# Editing an antibody Fv against a cation transporter

The target was a cation transporter from the Bacteroidota/Chlorobiota group, possibly a single domain of it.

Target sequence: MTEILSISGMSCQGCVASVQKAISRLPVEKAEVEIGKAMVEFDESKVTHHQLVEVIEDAGFEVAATW

Starting Fv, numbered sequentially along each chain: VH: EVQLQQFGAELVKPGASVKISCKASGYTSNRSFMDWVKQSHGKSLEWIGDIIPRSGNAVYNQKFKGKATLTVDKSSSTAYMELRSLTSEDTAIYYCARDDDGDDFHWGQGTSVTVSS VL: DIVMTQSPSSLSVSAGEKVTMSCKSSQSLVSSLSKINFLAWYQQKPGQPPKLLISGASNRASGVPDRFTGSGSGTDFTLTISSVQAEDLAVYYCQNGLGPPETFGAGTKLELK

Backbone model:
């Protein structure tokens, strides 16, 4: 599936790289990150929404609480 | 201003373990990863893995799973890497590296681990 | 794993000459959303740790002289030194920042004639 996450606390290219690195810790199929947003393609049997939020927040960013 | 302090040398016997430290200071951001990198003499760099200091979550290069263990002590701002079941192939310089508030990336001076029979 | 291929393995040049070196990745390192390339260049002088030169394929790190230029996108990247100085003698590594693993190239050694 593909999920789009709204992420606050991102202001620069270094922040994009950090969020990309955080998501890449999970066995996702694809991740595309820009300021304020990540688009993640993943197999629902391998990766959950909660895991995506957890790795991003562990890295010091905040996922907007939607859905 | 950002500093990563590593101690310079460890001499160990085959089959033993070693734990090397990387003390961080001077950071202005809590958004970072601590990376660990191996460099064998005269050779390229190999990424071992990284750890998020605020949570202690670590990710490893598959090549180093079972060999390396990454931990942090948040109270002392110190990251650790333990290498186990040492062989001569583990003889290398081991660097820690961390970003500083944006796109800058800082390296420790490295710890030389020598495994001798 | 993303394989990073650097060429040439070594260069020998005179001070003041322009040099270029290549880094190629086995997979694209560009984000289609942000257009950011997850490619870094490092300089390593003898007896020293690596030092970041370029992030995002083209962004010079703090304190890096203007003579260093990173370019390229996707799978093909270039580091250029417009006028080599004696202090530029080093090995230059590229690194994939997408990982994991965040693999390095084998390096290009720059020597002064």
């Amino acid at each position: 599936m593909t999920e789009i996450l709204s992420i606050s606390g991102m202001s620069c290219q270094g922040c994009v790289a950090s969020v990309q690195k955080a998501i890449s810790r999970l066995p996702v199929e694809k991740a595309e990150v820009e300021i304020g947003k990540a688009m993640v393609e993943f197999d629902e049997s391998k990766v959950t929404h909660h895991q995506l939020v957890e790795v991003i927040e562990d890295a010091g960013f905040e996922v907007a609480a939607t859905w | 201003e950002v500093q990563l302090q590593q101690f310079g040398a460890e001499l160990v016997k085959p089959g033993a373990s070693v734990k090397i430290s990387c003390k961080a200071s001077g950071y202005t951001s809590n958004r970072s990863f601590m990376d660990w990198v191996k460099q064998s003499h005269g050779k390229s760099l190999e990424w071992i893995g990284d750890i998020i200091p605020r949570s202690g979550n670590a990710v490893y290069n598959q090549k180093f799973k079972g060999k390396a263990t990454l931990t942090v002590d948040k109270s002392s701002s110190t990251a650790y890497m333990e290498l186990r079941s040492l062989t001569s192939e583990d003889t290398a310089i081991y660097y820690c590296a961390r970003d500083d508030d944006g796109d800058d990336f800082h390296w420790g001076q490295g710890t030389s681990v020598t495994v001798s029979s | 794993d993303i394989v990073m291929t650097q060429s040439p393995s070594s260069l020998s040049v005179s001070a003041g000459e322009k040099v270029t070196m290549s880094c190629k990745s086995s997979q694209s390192l560009v984000s289609s959303l942000s257009k950011i390339n997850f490619l870094a260049w490092y300089q390593q002088k003898p007896g020293q740790p690596p030092k970041l030169l370029i992030s995002g394929a083209s962004n010079r790190a703090s304190g890096v002289p203007d003579r260093f230029t990173g370019s390229g996108s996707g799978t093909d990247f270039t580091l250029t030194i417009s006028s080599v100085q004696a202090e530029d003698l080093a090995v230059y590594y590229c690194q994939n920042g997408l990982g994991p693993p965040e693999t390095f190239g084998a390096g290009t050694k720059l020597e002064l004639k």

All structures and binding effects described here were computed, and none was measured.

## Trial 1

With light-chain I36→L and F38→Y, affinity was estimated to be higher than that of the starting sequence. Tyrosine kept the ring's packing on target A17 and Q20 and added a hydrogen bond to Q20, a plausible source of the gain. Leucine stayed against target V16 but left Q13. Both edits were carried forward into the parent sequence for the next trial.

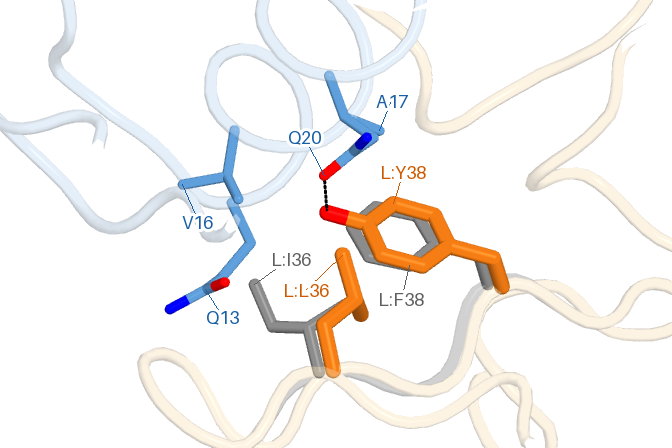
Light-chain F38→Y and I36→L, with old side chains gray, new ones orange, and target Q13, V16, A17 and Q20 blue. Here and below, any dashes link polar atoms that lie close in one sampled model; the text goes by what most predictions agree on, which may be fewer bonds.

## Trial 2

The variant with heavy-chain D103→I and light-chain Y38→A was predicted to lose much of its affinity. The aspartate had only grazed target Q13 and G14, and isoleucine made no lasting contact. Alanine gave up all of the tyrosine's interactions with target A17 and Q20, probably the greater cost.

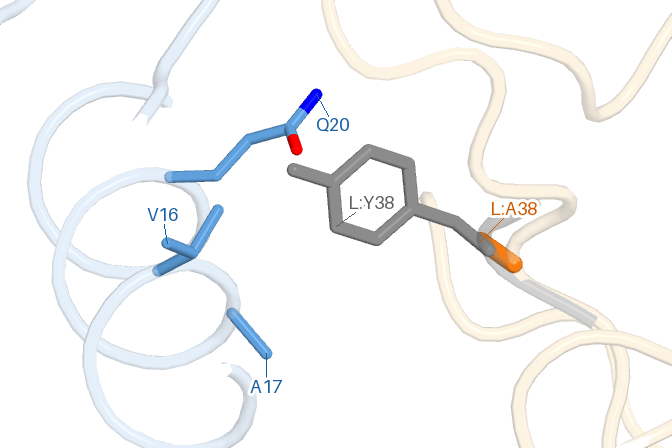
Light-chain Y38→A beside target V16, A17 and Q20.

## Trial 3

Against the parent sequence, heavy-chain D101→K with light-chain E102→Y won on predicted binding. The new lysine only brushed target G14, C15 and S18, while tyrosine packed on target K21 without the glutamate's salt bridge. Heavy-chain aspartates also paired with K21, so that charge may have been redundant. Both edits were retained.

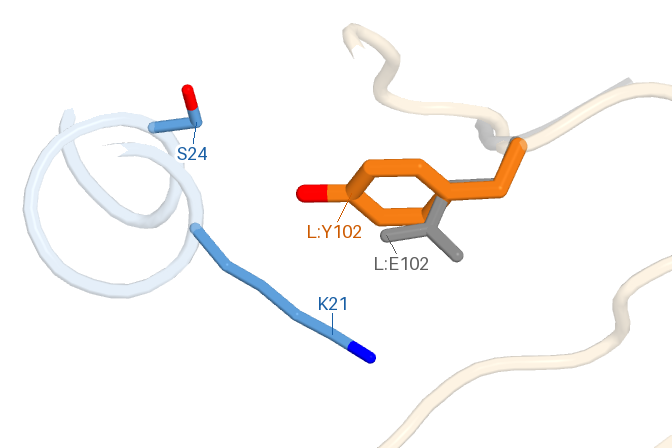
Light-chain E102→Y beside target K21 and S24.

## Trial 4

In the model, the variant with heavy-chain D99→E and light-chain Y38→T seemed to bind far less strongly than the parent sequence. Glutamate preserved the salt bridge to target K21, but threonine lost touch with target A17 and Q20, again implicating the missing ring. Heavy-chain R31 also lost its hydrogen bonds to the target backbone.

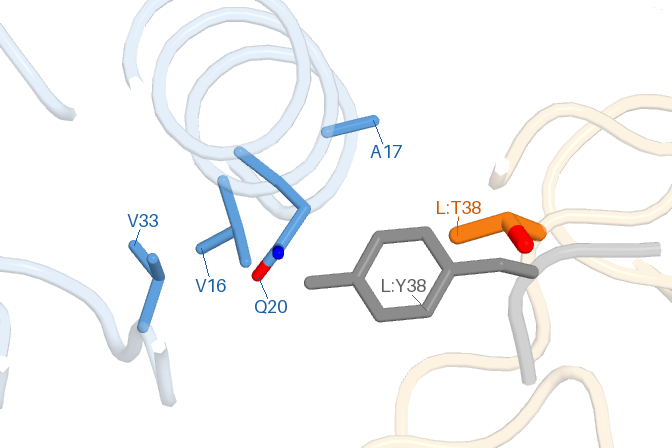
Light-chain Y38→T beside target V16, A17, Q20 and V33.

## Trial 5

The form carrying heavy-chain R31→D and light-chain N59→T was predicted to perform on a par with the parent sequence, which was kept. The arginine's contacts with target G9, G60 and F61 vanished, while light-chain position 59 made no stable contact before or after. New hydrogen bonds from heavy-chain S32 and K101 to the backbone of target A59 and G60 may have compensated.

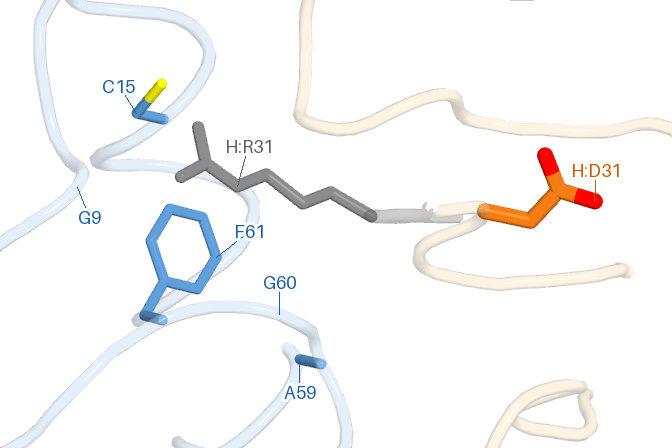
Heavy-chain R31→D beside target G9, A59, G60 and F61.

## Trial 6

Heavy-chain R31→V with F33→W gave a much poorer predicted binder than the parent sequence. Valine rested on target A59 and G60 but lacked the arginine's hydrogen bonds. Tryptophan kept the phenylalanine's contacts with target K21, A22 and R25 but lost S18. Since removing the arginine had been tolerated, the larger ring was the likelier cause.

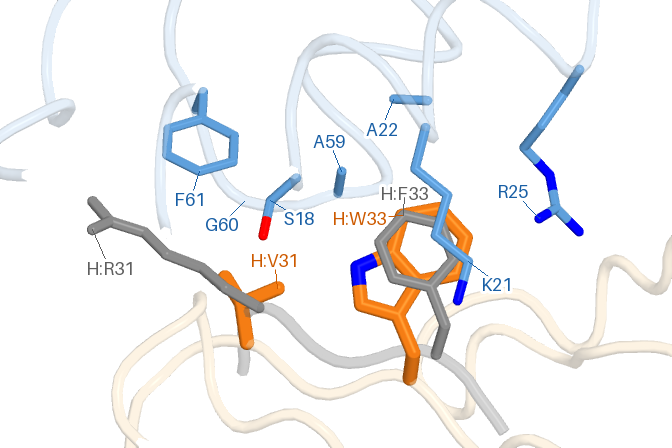
Heavy-chain F33→W and R31→V beside target S18, K21, A22, R25, A59 and G60.

## Trial 7

With heavy-chain F33→W and light-chain S31→G, estimated affinity was lower than that of the parent sequence. Tryptophan again missed target S18, and glycine removed a hydrogen bond to target E32. The repeated decline suggested that phenylalanine fitted this helix better, although F33→W was never tested alone.

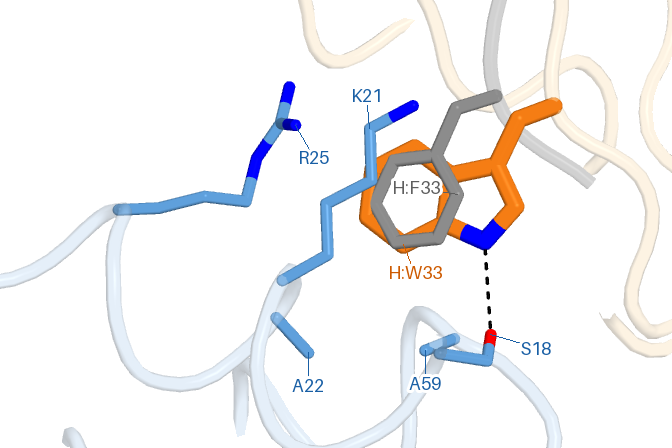
Heavy-chain F33→W beside target S18, K21, A22 and R25.

## Trial 8

The variant with heavy-chain I51→F and D99→Y lost a great deal of computed affinity. Position 51 remained at the fringe of target R25. Tyrosine traded the salt bridge with target K21 for packing on G14, and light-chain contacts with target V16 and V33 disappeared, suggesting that added bulk had shifted the fit.

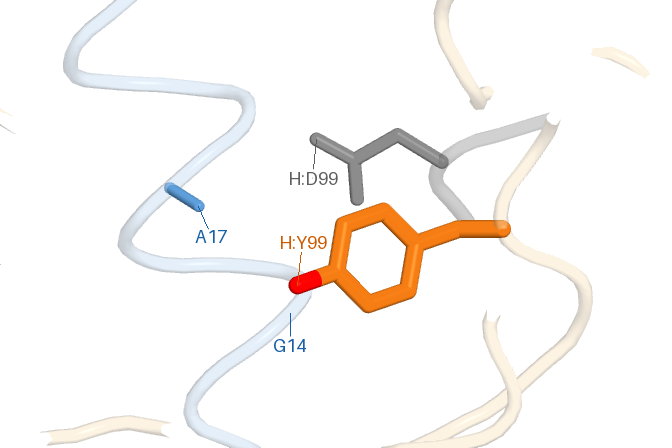
Heavy-chain D99→Y beside target G14 and A17, with the old binder overlaid on the new pose.

## Trial 9

Heavy-chain D35→P with R54→S roughly tied with the parent sequence on predicted binding and was not adopted. Serine scarcely reached target D58, where arginine had packed. Proline removed a salt bridge to target K21, and heavy-chain D50 lost its own. The remaining partner, heavy-chain D99, may have sufficed.

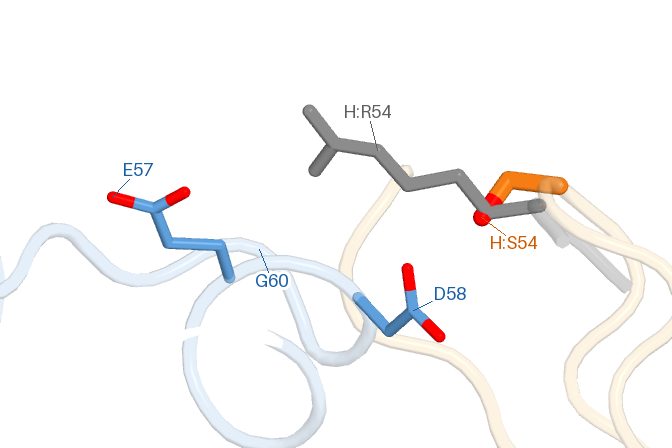
Heavy-chain R54→S beside target E57, D58 and G60.

## Trial 10

The variant with light-chain L33→T and P100→A appeared in the model to bind less strongly than the parent sequence. Threonine gained a hydrogen bond to target E32 but lost the leucine's packing on E34, and alanine lost the proline's contact with target S24. The new polar contact apparently did not repay the lost packing.

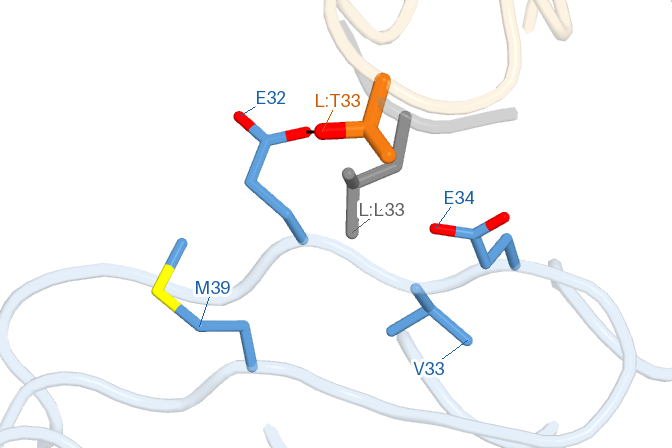
Light-chain L33→T beside target E32, V33 and E34.

## Trial 11

The form with heavy-chain D103→V and light-chain L33→F was predicted to perform worse than the parent sequence. Valine lost only a glancing contact with target G14, and phenylalanine lay against target E32 and E34 as leucine had. These local contacts did not explain the decline, though heavy-chain R31 and S55 lost hydrogen bonds elsewhere.

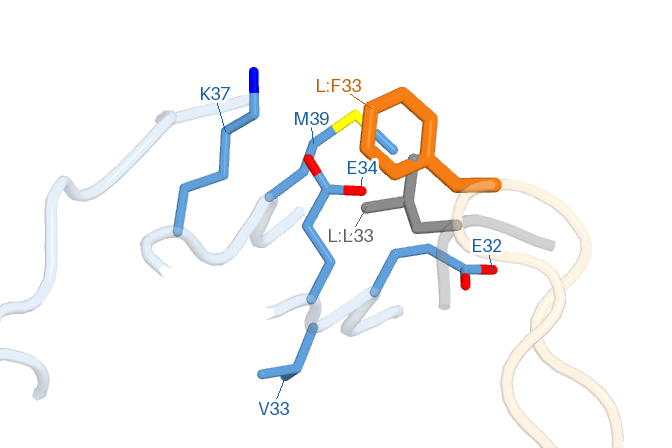
Light-chain L33→F beside target E32, V33 and E34.

## Trial 12

Light-chain Y38→L with Y102→S yielded a far poorer predicted binder than the parent sequence. Leucine still packed on target A17 and Q20 but offered no hydrogen bond, and serine no longer reached target K21. Losing either aromatic ring could have been responsible.

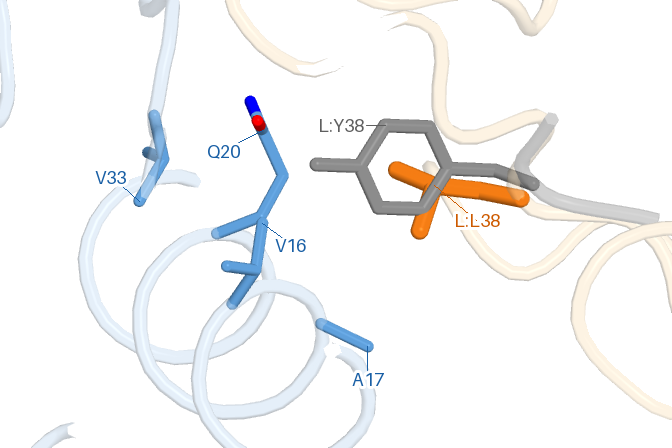
Light-chain Y38→L beside target V16, A17 and Q20.

## Trial 13

With light-chain S32→E and G97→T, affinity was estimated to be close to that of the parent sequence, which stood. Glutamate formed a salt bridge with target K30 but approached the like-charged target E32, effects that may have cancelled. Position 97 stayed out of contact. Light-chain Y38 lost its hydrogen bond to target Q20, hinting that this bond alone did not account for the tyrosine's value.

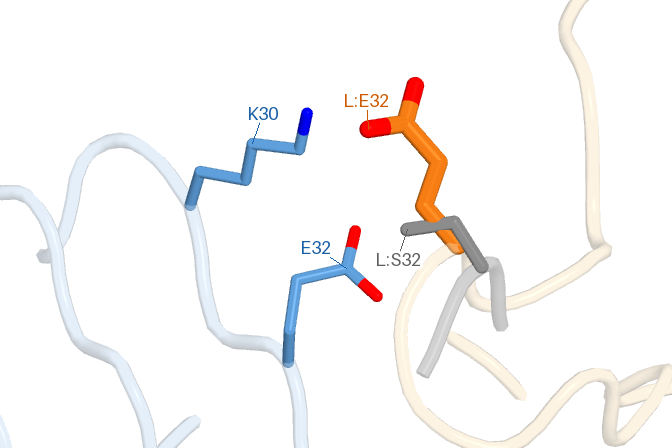
Light-chain S32→E beside target K30 and E32.

## Trial 14

The variant with heavy-chain S32→H and D100→G gained predicted affinity. Neither original residue had held a stable contact. Histidine formed a backbone-to-backbone hydrogen bond with target D58, glycine lightly touched target S18, and heavy-chain R31 moved its hydrogen bonds from the backbone of target G9 and G60 to that of E57 and F61. The benefit may therefore have come from reseated loops. Both edits were retained.

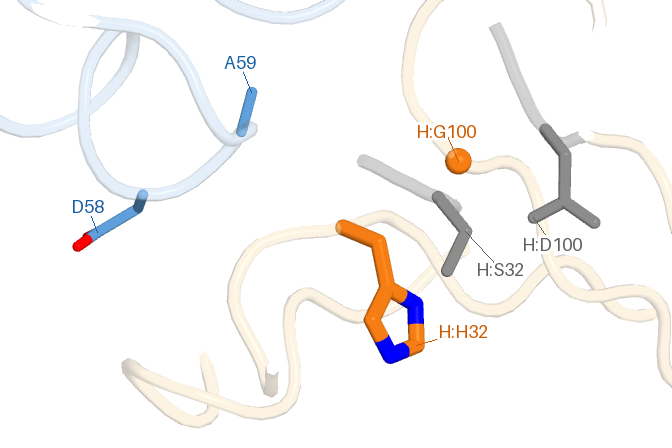
Heavy-chain S32→H and D100→G with target D58 and A59.

## Trial 15

Against the parent sequence, heavy-chain D35→Y with I52→V lost heavily on predicted binding. Target K21 lost its salt bridges to heavy-chain positions 35 and 50 and its packing with heavy-chain F33. Valine reached target D58 but no longer R25. Because the same bridges had been dispensable in trial 9, crowding by tyrosine or reduced packing was the likelier explanation.

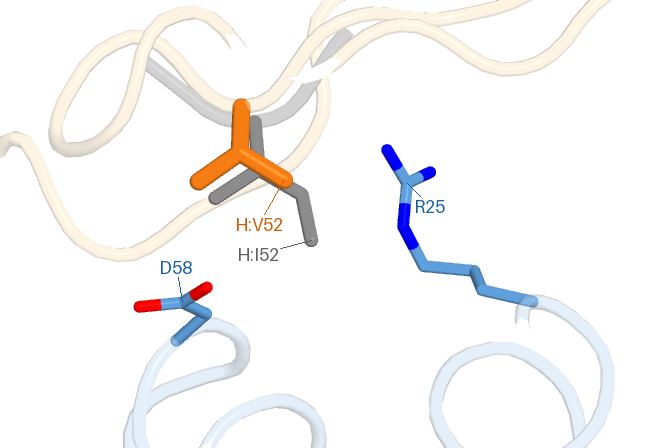
Heavy-chain I52→V beside target R25 and D58.

## Trial 16

As modelled, the variant with heavy-chain S55→D and light-chain Y102→F bound far less strongly than the parent sequence. Aspartate placed a negative charge near target D58, and heavy-chain R31 lost its salt bridge to target E62. Phenylalanine still packed on target K21, so repulsion was a plausible cause, though the missing hydroxyl could also have mattered.

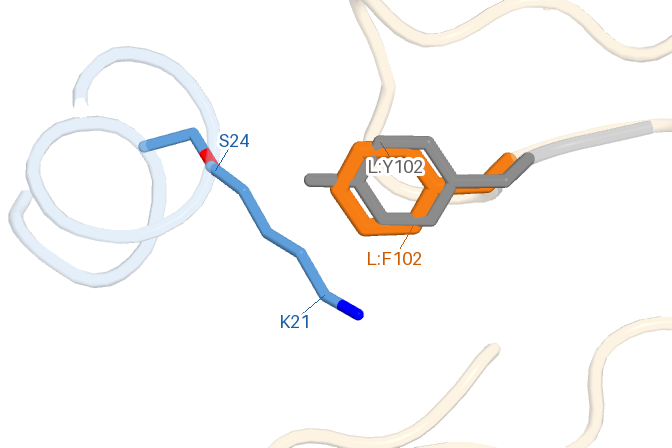
Light-chain Y102→F beside target K21 and S24.

## Trial 17

The form with light-chain S32→E and G97→V was predicted to perform about as well as the parent sequence and was not adopted. Glutamate gave up the serine's hydrogen bonds to target E32, while valine just reached target A17. Those bonds apparently contributed little on balance.

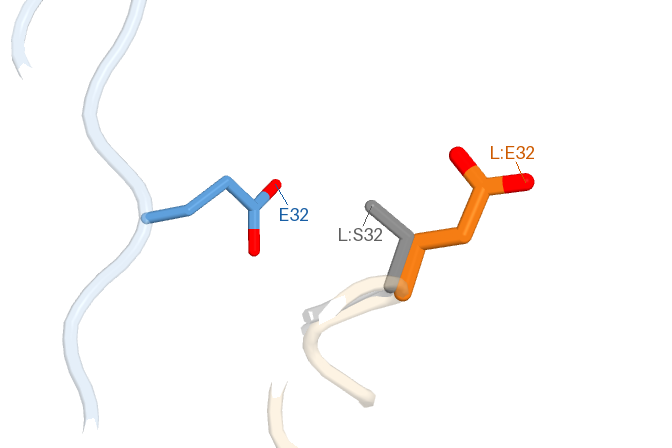
Light-chain S32→E beside target E32.

## The resulting design

The best design came from trial 14 and was predicted to bind far better than the starting Fv, with a confidently modelled interface. It carried heavy-chain S32→H, D100→G and D101→K, and light-chain I36→L, F38→Y and E102→Y.

Final sequence: VH: EVQLQQFGAELVKPGASVKISCKASGYTSNRHFMDWVKQSHGKSLEWIGDIIPRSGNAVYNQKFKGKATLTVDKSSSTAYMELRSLTSEDTAIYYCARDGKGDDFHWGQGTSVTVSS VL: DIVMTQSPSSLSVSAGEKVTMSCKSSQSLVSSLSKLNYLAWYQQKPGQPPKLLISGASNRASGVPDRFTGSGSGTDFTLTISSVQAEDLAVYYCQNGLGPPYTFGAGTKLELK

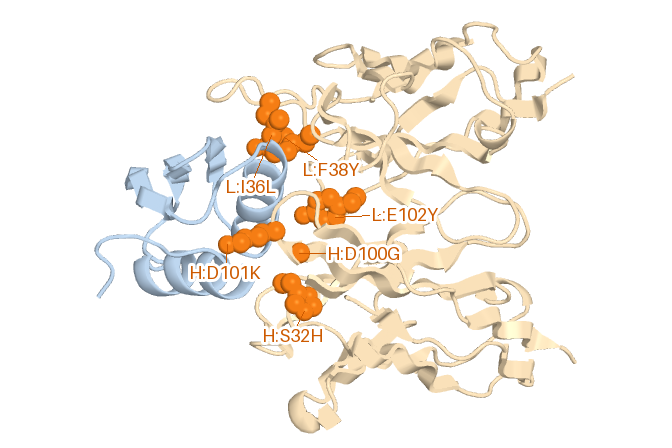
The final complex, with the target pale blue, the binder pale orange and side chains that differ from the start as orange spheres.

## What the target wants from a binder

Because edits came in pairs, preferences at single positions remained inferences. Along the target helix from A17 to R25, the predictions favored closely fitted bulky side chains: light-chain Y38 on target A17 and Q20, light-chain Y102 on target K21, and heavy-chain F33 and I52 against target R25. They also favored an acidic partner for target K21, as at heavy-chain D99, although not every surrounding carboxylate was needed.

On either side, the predictions favored light-chain L33 on the target's E32–E34 strand, and heavy-chain H32 bonded to the backbone of target D58, accompanied by heavy-chain G100 and K101. They disfavored variants with a smaller, nonaromatic residue at light-chain position 38, tryptophan at heavy-chain position 33, tyrosine at heavy-chain position 35 or 99, or an acid at heavy-chain position 55 beside target D58.